# Shaping a helical minibinder against ergosterol biosynthetic protein 28

The starting design is a 75-residue minibinder that lays two of its helices against a largely helical, hydrophobic surface of ergosterol biosynthetic protein 28.

Target sequence: MDFIKSILPPGKGILPYYMLILSVVSIGNSLQAYLTLHFSRRVYNGRFVPNPALSKTSTDGRDPEDRTDKLVPARNPQDPKAADQLTPLAGRLFGTWTLITCIVRCYAAYHLHIGPVYNIAIWTYVVALGHFASELFIFKSMSFGVPQLFPFCLATAALIWMPTVREYYVEFN

Starting binder sequence: GIIDILDFLIEILKALKEILKEIIEEDDDSDDADKIIFGMLIFVIEYEISQLKALKSELSDGDDDDDDIIDDIFN

The predicted pose of the binder on its target:
Amino acid sequence: MDFIKSILPPGKGILPYYMLILSVVSIGNSLQAYLTLHFSRRVYNGRFVPNPALSKTSTDGRDPEDRTDKLVPARNPQDPKAADQLTPLAGRLFGTWTLITCIVRCYAAYHLHIGPVYNIAIWTYVVALGHFASELFIFKSMSFGVPQLFPFCLATAALIWMPTVREYYVEFN
Amino acid sequence: GIIDILDFLIEILKALKEILKEIIEEDDDSDDADKIIFGMLIFVIEYEISQLKALKSELSDGDDDDDDIIDDIFN
Repeated sequence: MDFIKSILPPGKGILPYYMLILSVVSIGNSLQAYLTLHFSRRVYNGRFVPNPALSKTSTDGRDPEDRTDKLVPARNPQDPKAADQLTPLAGRLFGTWTLITCIVRCYAAYHLHIGPVYNIAIWTYVVALGHFASELFIFKSMSFGVPQLFPFCLATAALIWMPTVREYYVEFN
Repeated sequence: GIIDILDFLIEILKALKEILKEIIEEDDDSDDADKIIFGMLIFVIEYEISQLKALKSELSDGDDDDDDIIDDIFN
């Protein structure tokens, strides 16, 4: 307890703690993404089936992947052919992205007075929101649940909060 | 090992949760937005602790789920 208090961000306000807490959570998520597919499958829980436009064998022998997806979102998630898209490599890529994001946010939590550092932290939330929104609404690799709702809401909150209170924190543009 | 890293993360998260509770209790001027953010942070911390405990149990023993609460929370 006392050691943890001694290394906390020394700045004012609650934003540094918001960023630090979520960075520690992200380290845990990154570790889970490397050690098991269970976590990544809870996040990327969308179900996919072989693309019926490709159910016919191509008569020209070409690989249609360059022009048409091999897997499409399942209309019926209970379809016996429906499966997630997760591989160990995909899980590690997700974990790696999560890790670099948390490093940036953790560093920023201690240096919010520096304008460029404040701004790059904002950009990490832009990227996060863009990723979750596109995977939820466009690519359908996610369906709403607790694992998707909290990152989506927390990134949105940061994108409203940080620009609004920037003048309170930043001292050196 | 890996189990030690998981234990370390769990303890850090517990400490951060208690520190956050102290900050909330000392701030009697908090508005509705602050309360929502604090609630979200507490839930996220508890969610992560539960996931790390489940992973730790899987790695250390493999034949017993010591924490049925994890299934209840996230089902």

All structures here are computer models, and all effects on binding are predicted from them rather than measured.

Binder helix 1 sets L9, I12, L13 and L16 along target I21, V24 and I27, while its E22 forms a salt bridge with target K5. Binder helix 2 begins with hydrophobic contacts, from I37 to Y47, against target residues that include Y18, V25 and F150. Further along, binder E48 hydrogen-bonds to target Q32 and the backbone of target N29, and binder Q51 rests on target F39.

Each candidate makes substitutions in the baseline, meaning the best binder so far, and is compared with it.

## The contact face of helix 1

Following I5L/L16P/E22D, the target is predicted to be bound far more weakly than by the baseline. In the starting design, binder I5 only grazes target L31, L16 lies against target I21 and V24, and E22 pairs with target K5. The candidate cannot be placed reliably on the target, so its contacts are unknown. Proline is the likeliest cause, since it lacks the backbone NH that a helix uses for hydrogen bonding, but the shorter aspartate may also strain the salt bridge. None of the three is kept.

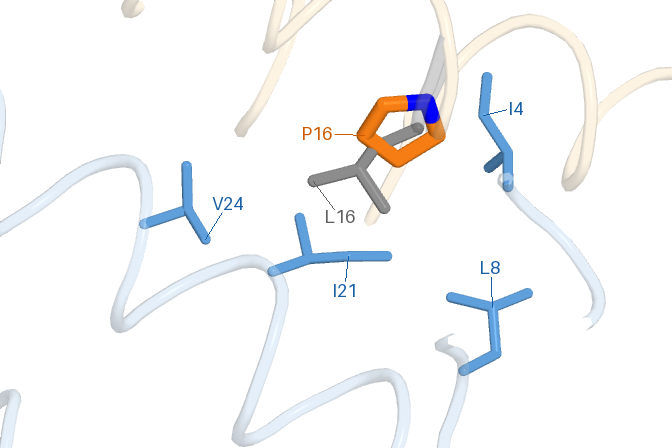
Binder L16P near target I4, L8, I21 and V24, with the old side chain in gray, the new one in orange and target residues in blue. Dashes in these pictures mark polar contacts in a single prediction; only those that persist from model to model count as bonds in the text.

## Helix 2 beside target F39 and F150

For Q51N, the predicted outcome is essentially no change in affinity. The shorter amide still touches target F39 and adds a hydrogen bond to target R42. Binder L55 also reaches target F39, and binder I73 meets target L35. Extra contacts do not always amount to an advantage, and the baseline stays.

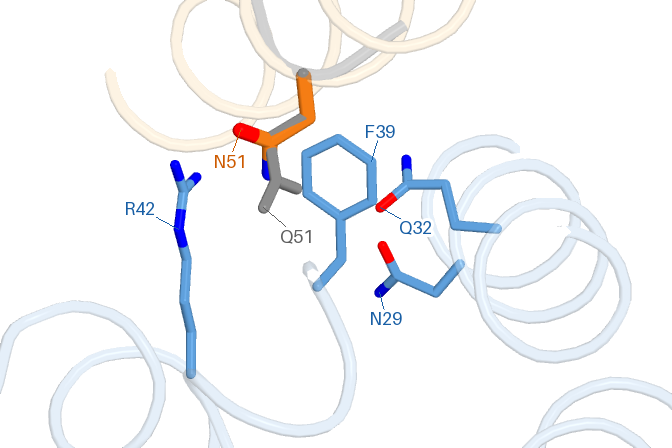
Binder Q51N with target N29, Q32, F39 and R42.

If the binder undergoes F43L, its complex is expected to form about as readily. The phenylalanine spans target V146 and F150, whereas leucine touches only F150; elsewhere, binder Q51 gains a hydrogen bond to target R42. The aromatic ring appears dispensable, but the substitution is not adopted.

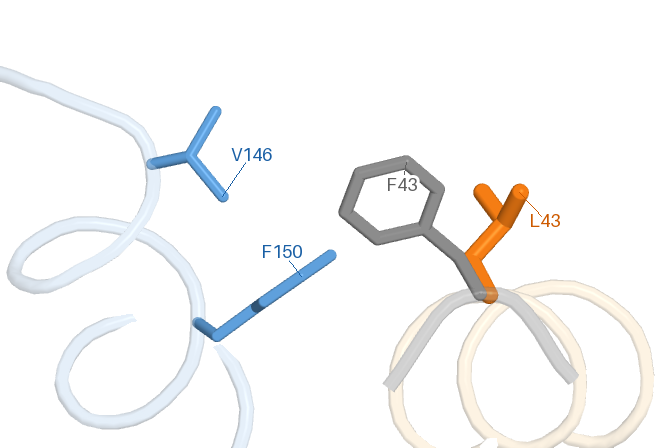
Binder F43L with target V146 and F150.

After Q51Y, predicted binding is far weaker than the baseline's. Glutamine sits against target F39, but the tyrosine candidate has no dependable modelled placement. Although an aromatic neighbour might seem to suit phenylalanine, a bulky, rigid ring may not fit here. The baseline keeps Q51.

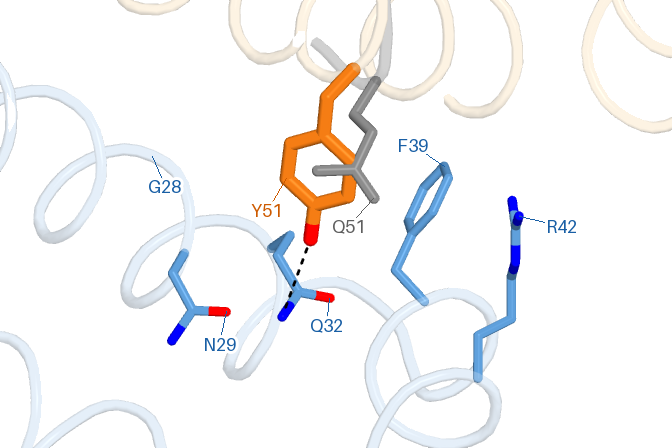
Binder Q51Y with target G28, N29, Q32, F39 and R42.

For F43A/Q51K/D66L, the prediction is a gain of affinity. Binder K51 retains the contact with target F39, lies along target Q32 and hydrogen-bonds to target N29 and Q32. Binder A43 keeps target F150 but gives up V146. On helix 3, L66 brushes target L35, where the aspartate had no lasting contact, and on helix 2, L52 loses target G28.

Lysine is a plausible source of the gain, because its long chain can deliver a hydrogen-bond donor to the target's amides. This candidate alone cannot divide the credit, however. All three substitutions enter the baseline.

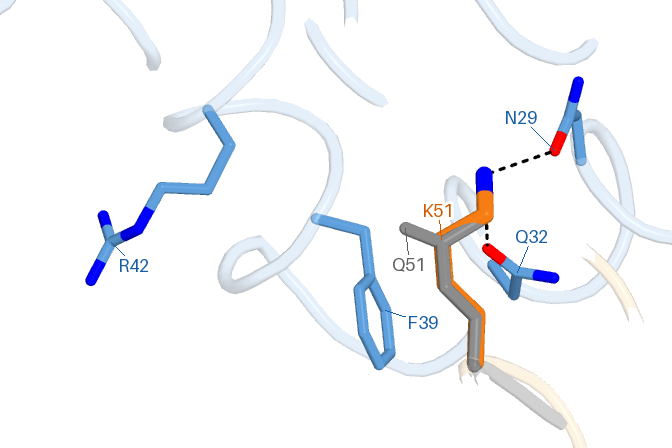
Binder Q51K with target N29, Q32, F39 and R42.

## Beyond the contact face: a loop and helix 3

With S30A, the complex is predicted to form about as readily as before. This binder loop position makes no persistent contact with the target as serine or alanine, which probably explains why the hydroxyl matters little. S30 stays.

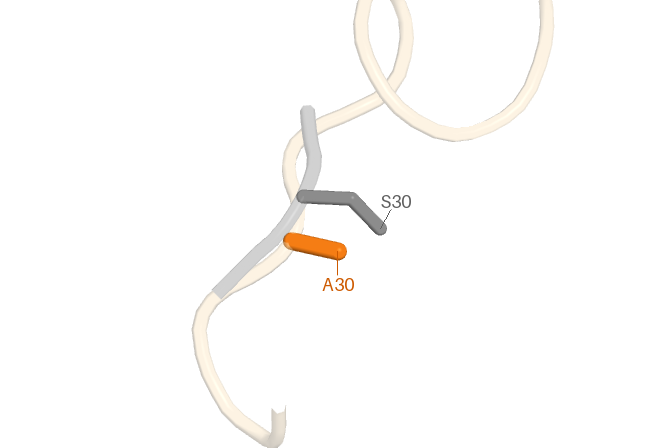
Binder S30A, with no target residue near enough to draw.

Following I69A, the target is expected to be bound about as well as by the baseline. Neither side chain at this helix 3 position engages the target steadily, so trimming it removes nothing evident from the interface. I69 is retained.

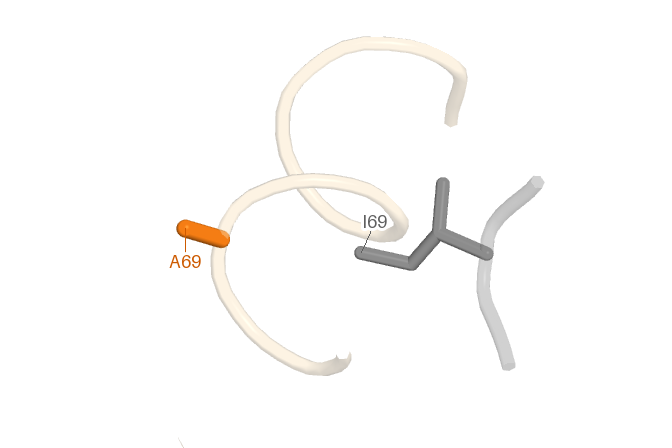
Binder I69A, with the old binder overlaid on the new pose and no target residue near enough to draw.

## Helix 2 from target I14 to Q32

For F38E, the computed outcome is higher affinity. The phenylalanine touches target I14, while the glutamate has no regular partner on the target. Binder I24 and D34 now contact target I14 instead, and binder L20 meets target I21. Removing the ring may let these neighbours settle closer, which would make the benefit indirect. E38 joins the baseline.

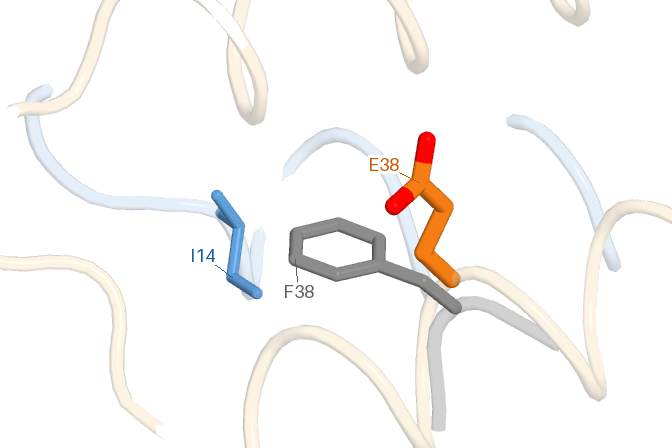
Binder F38E with target I14.

If the binder takes L41V, the modelled complex forms about as readily. Leucine reaches target Y18, I21 and L22, and the shorter valine loses L22. Binder V44 picks up that contact and binder I2 meets target L35, while binder L9 and I12 lose target I27 and V24, respectively. These shifts seem to cancel, and L41 stays.

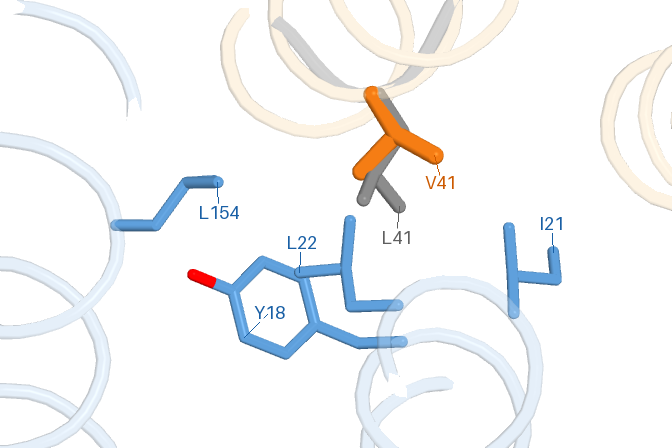
Binder L41V with target Y18, I21, L22 and L154.

Following E11D/V44D/K51Q, the target is predicted to be bound less well. Binder position 11, on helix 1, has no steady contact in either form. Binder V44 sits among target V25, F150 and L154; aspartate loses V25 and puts a charge beside the other two. At binder position 51, glutamine keeps target F39 but exchanges the hydrogen bonds to target N29 and Q32 for one to R42. Either the charge in a nonpolar patch or the loss of lysine could explain the result, and the candidate is set aside.

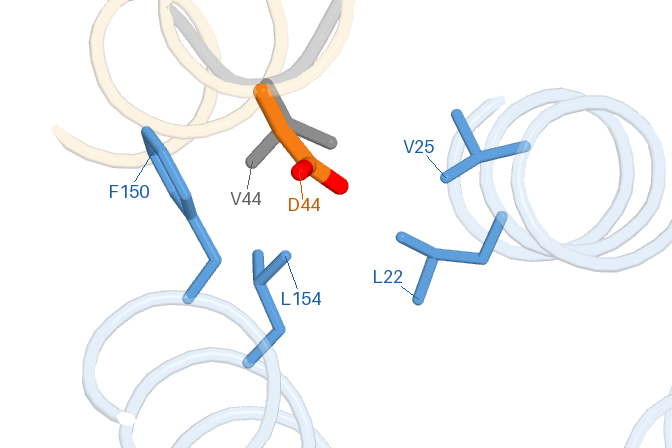
Binder V44D with target L22, V25, F150 and L154.

For K51A, the predicted outcome is a large loss of affinity. Alanine still touches target F39, but it neither lies along target Q32 nor hydrogen-bonds to Q32 or N29. This single substitution suggests that the outer part of the lysine contributes a great deal. K51 remains.

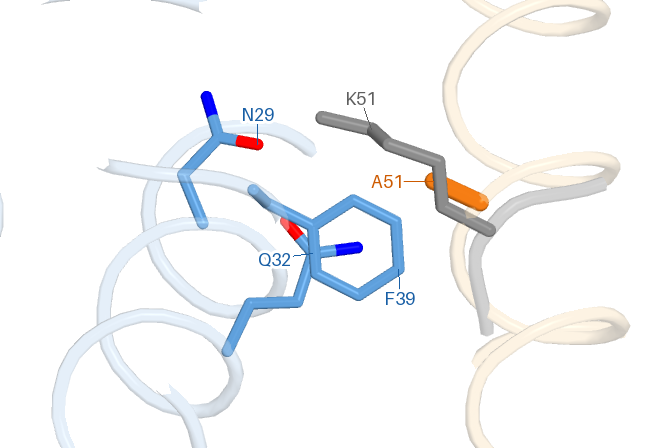
Binder K51A with target N29, Q32 and F39.

## Helix 1 beside target Y17

If the binder undergoes I23V, its complex is predicted to form more readily. Both isoleucine and valine rest against target Y17, so the contacts do not explain the gain. Valine is one carbon smaller and may simply fit more comfortably. V23 is carried forward.

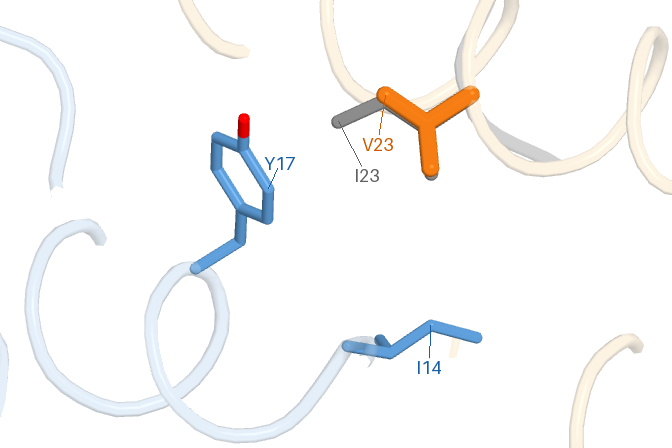
Binder I23V with target I14 and Y17.

## Helix 2 at and around the polar patch

After K51Q alone, predicted binding is weaker than the baseline's. Glutamine keeps target F39 but loses lysine's interactions with target N29 and Q32. New contacts from binder L52 to target G28 and Q32, and from binder L55 to target T36, do not compensate. This supports a role for lysine in the gain from F43A/Q51K/D66L. It also means that V44D need not be the cause of the loss from E11D/V44D/K51Q. The baseline is unchanged.

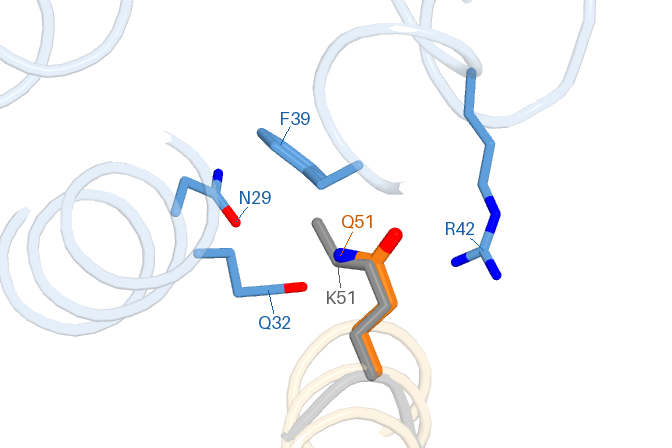
Binder K51Q with target N29, Q32, F39 and R42.

For E46D, computed affinity is about the same. Neither acidic side chain holds a contact with the target, and the charge is preserved. Binder L52 gains a contact with target Q32 to no clear benefit, so E46 stays.

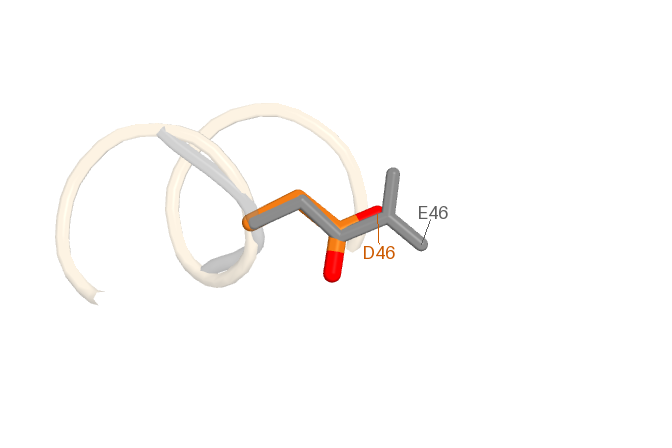
Binder E46D, with no target residue near enough to draw.

With K51M, the complex is expected to form far less readily. Methionine is long and flexible like lysine and still lies against target Q32 and F39, but the hydrogen bonds to target N29 and Q32 disappear. Packing alone therefore seems insufficient. A need for a polar tip would also explain why glutamine costs less than methionine or alanine. K51 is kept.

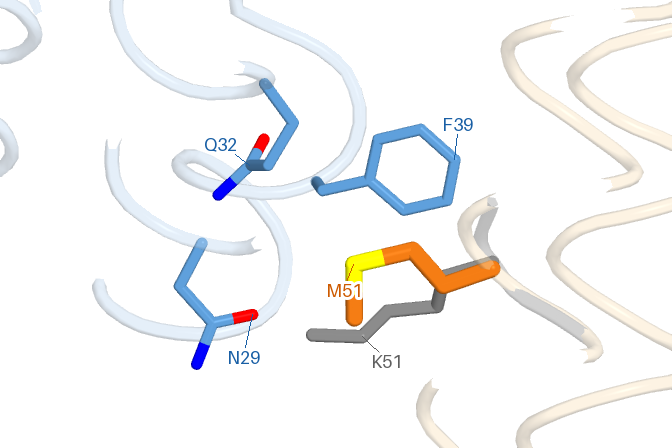
Binder K51M with target N29, Q32 and F39.

## The interface as a whole

The best design carries I23V/F38E/F43A/Q51K/D66L. It is predicted to bind far better than the starting design, and its interface is modelled with confidence.

Final binder sequence: GIIDILDFLIEILKALKEILKEVIEEDDDSDDADKIIEGMLIAVIEYEISKLKALKSELSDGDDDLDDIIDDIFN

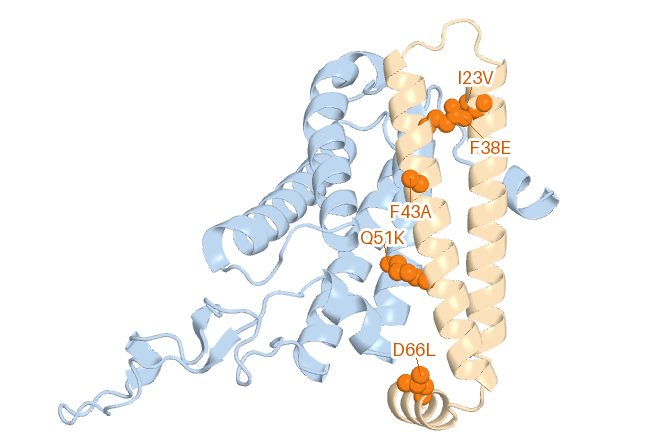
The whole final complex, with the target in pale blue, the binder in pale orange and side chains that differ from the start as orange spheres.

The predictions favor a broad hydrophobic face with a few well-placed polar groups. On binder helix 1, L9, I12, L13, L16, I19 and L20 provide aliphatic packing, and E22 pairs with target K5. On binder helix 2, I37, M40, L41, V44 and Y47 cover the region around target Y18, F150 and L154. Many of these roles rest on modelled contacts alone.

The clearest preference is for lysine at binder position 51, which joins E48 in hydrogen bonding to target N29 and Q32. Glutamine is less favored, and asparagine performs like glutamine in the starting design. Elsewhere, bulk is not always useful: the predictions prefer valine to isoleucine at binder position 23 and glutamate to phenylalanine at 38, and they tolerate smaller nonpolar residues at 41 and 43. The substitutions tried at binder positions 30, 46 and 69 make little difference.

The predictions argue most directly against alanine, methionine and tyrosine at binder position 51. Proline within helix 1 and a charge at binder position 44 also look best avoided, although each appears only alongside other substitutions.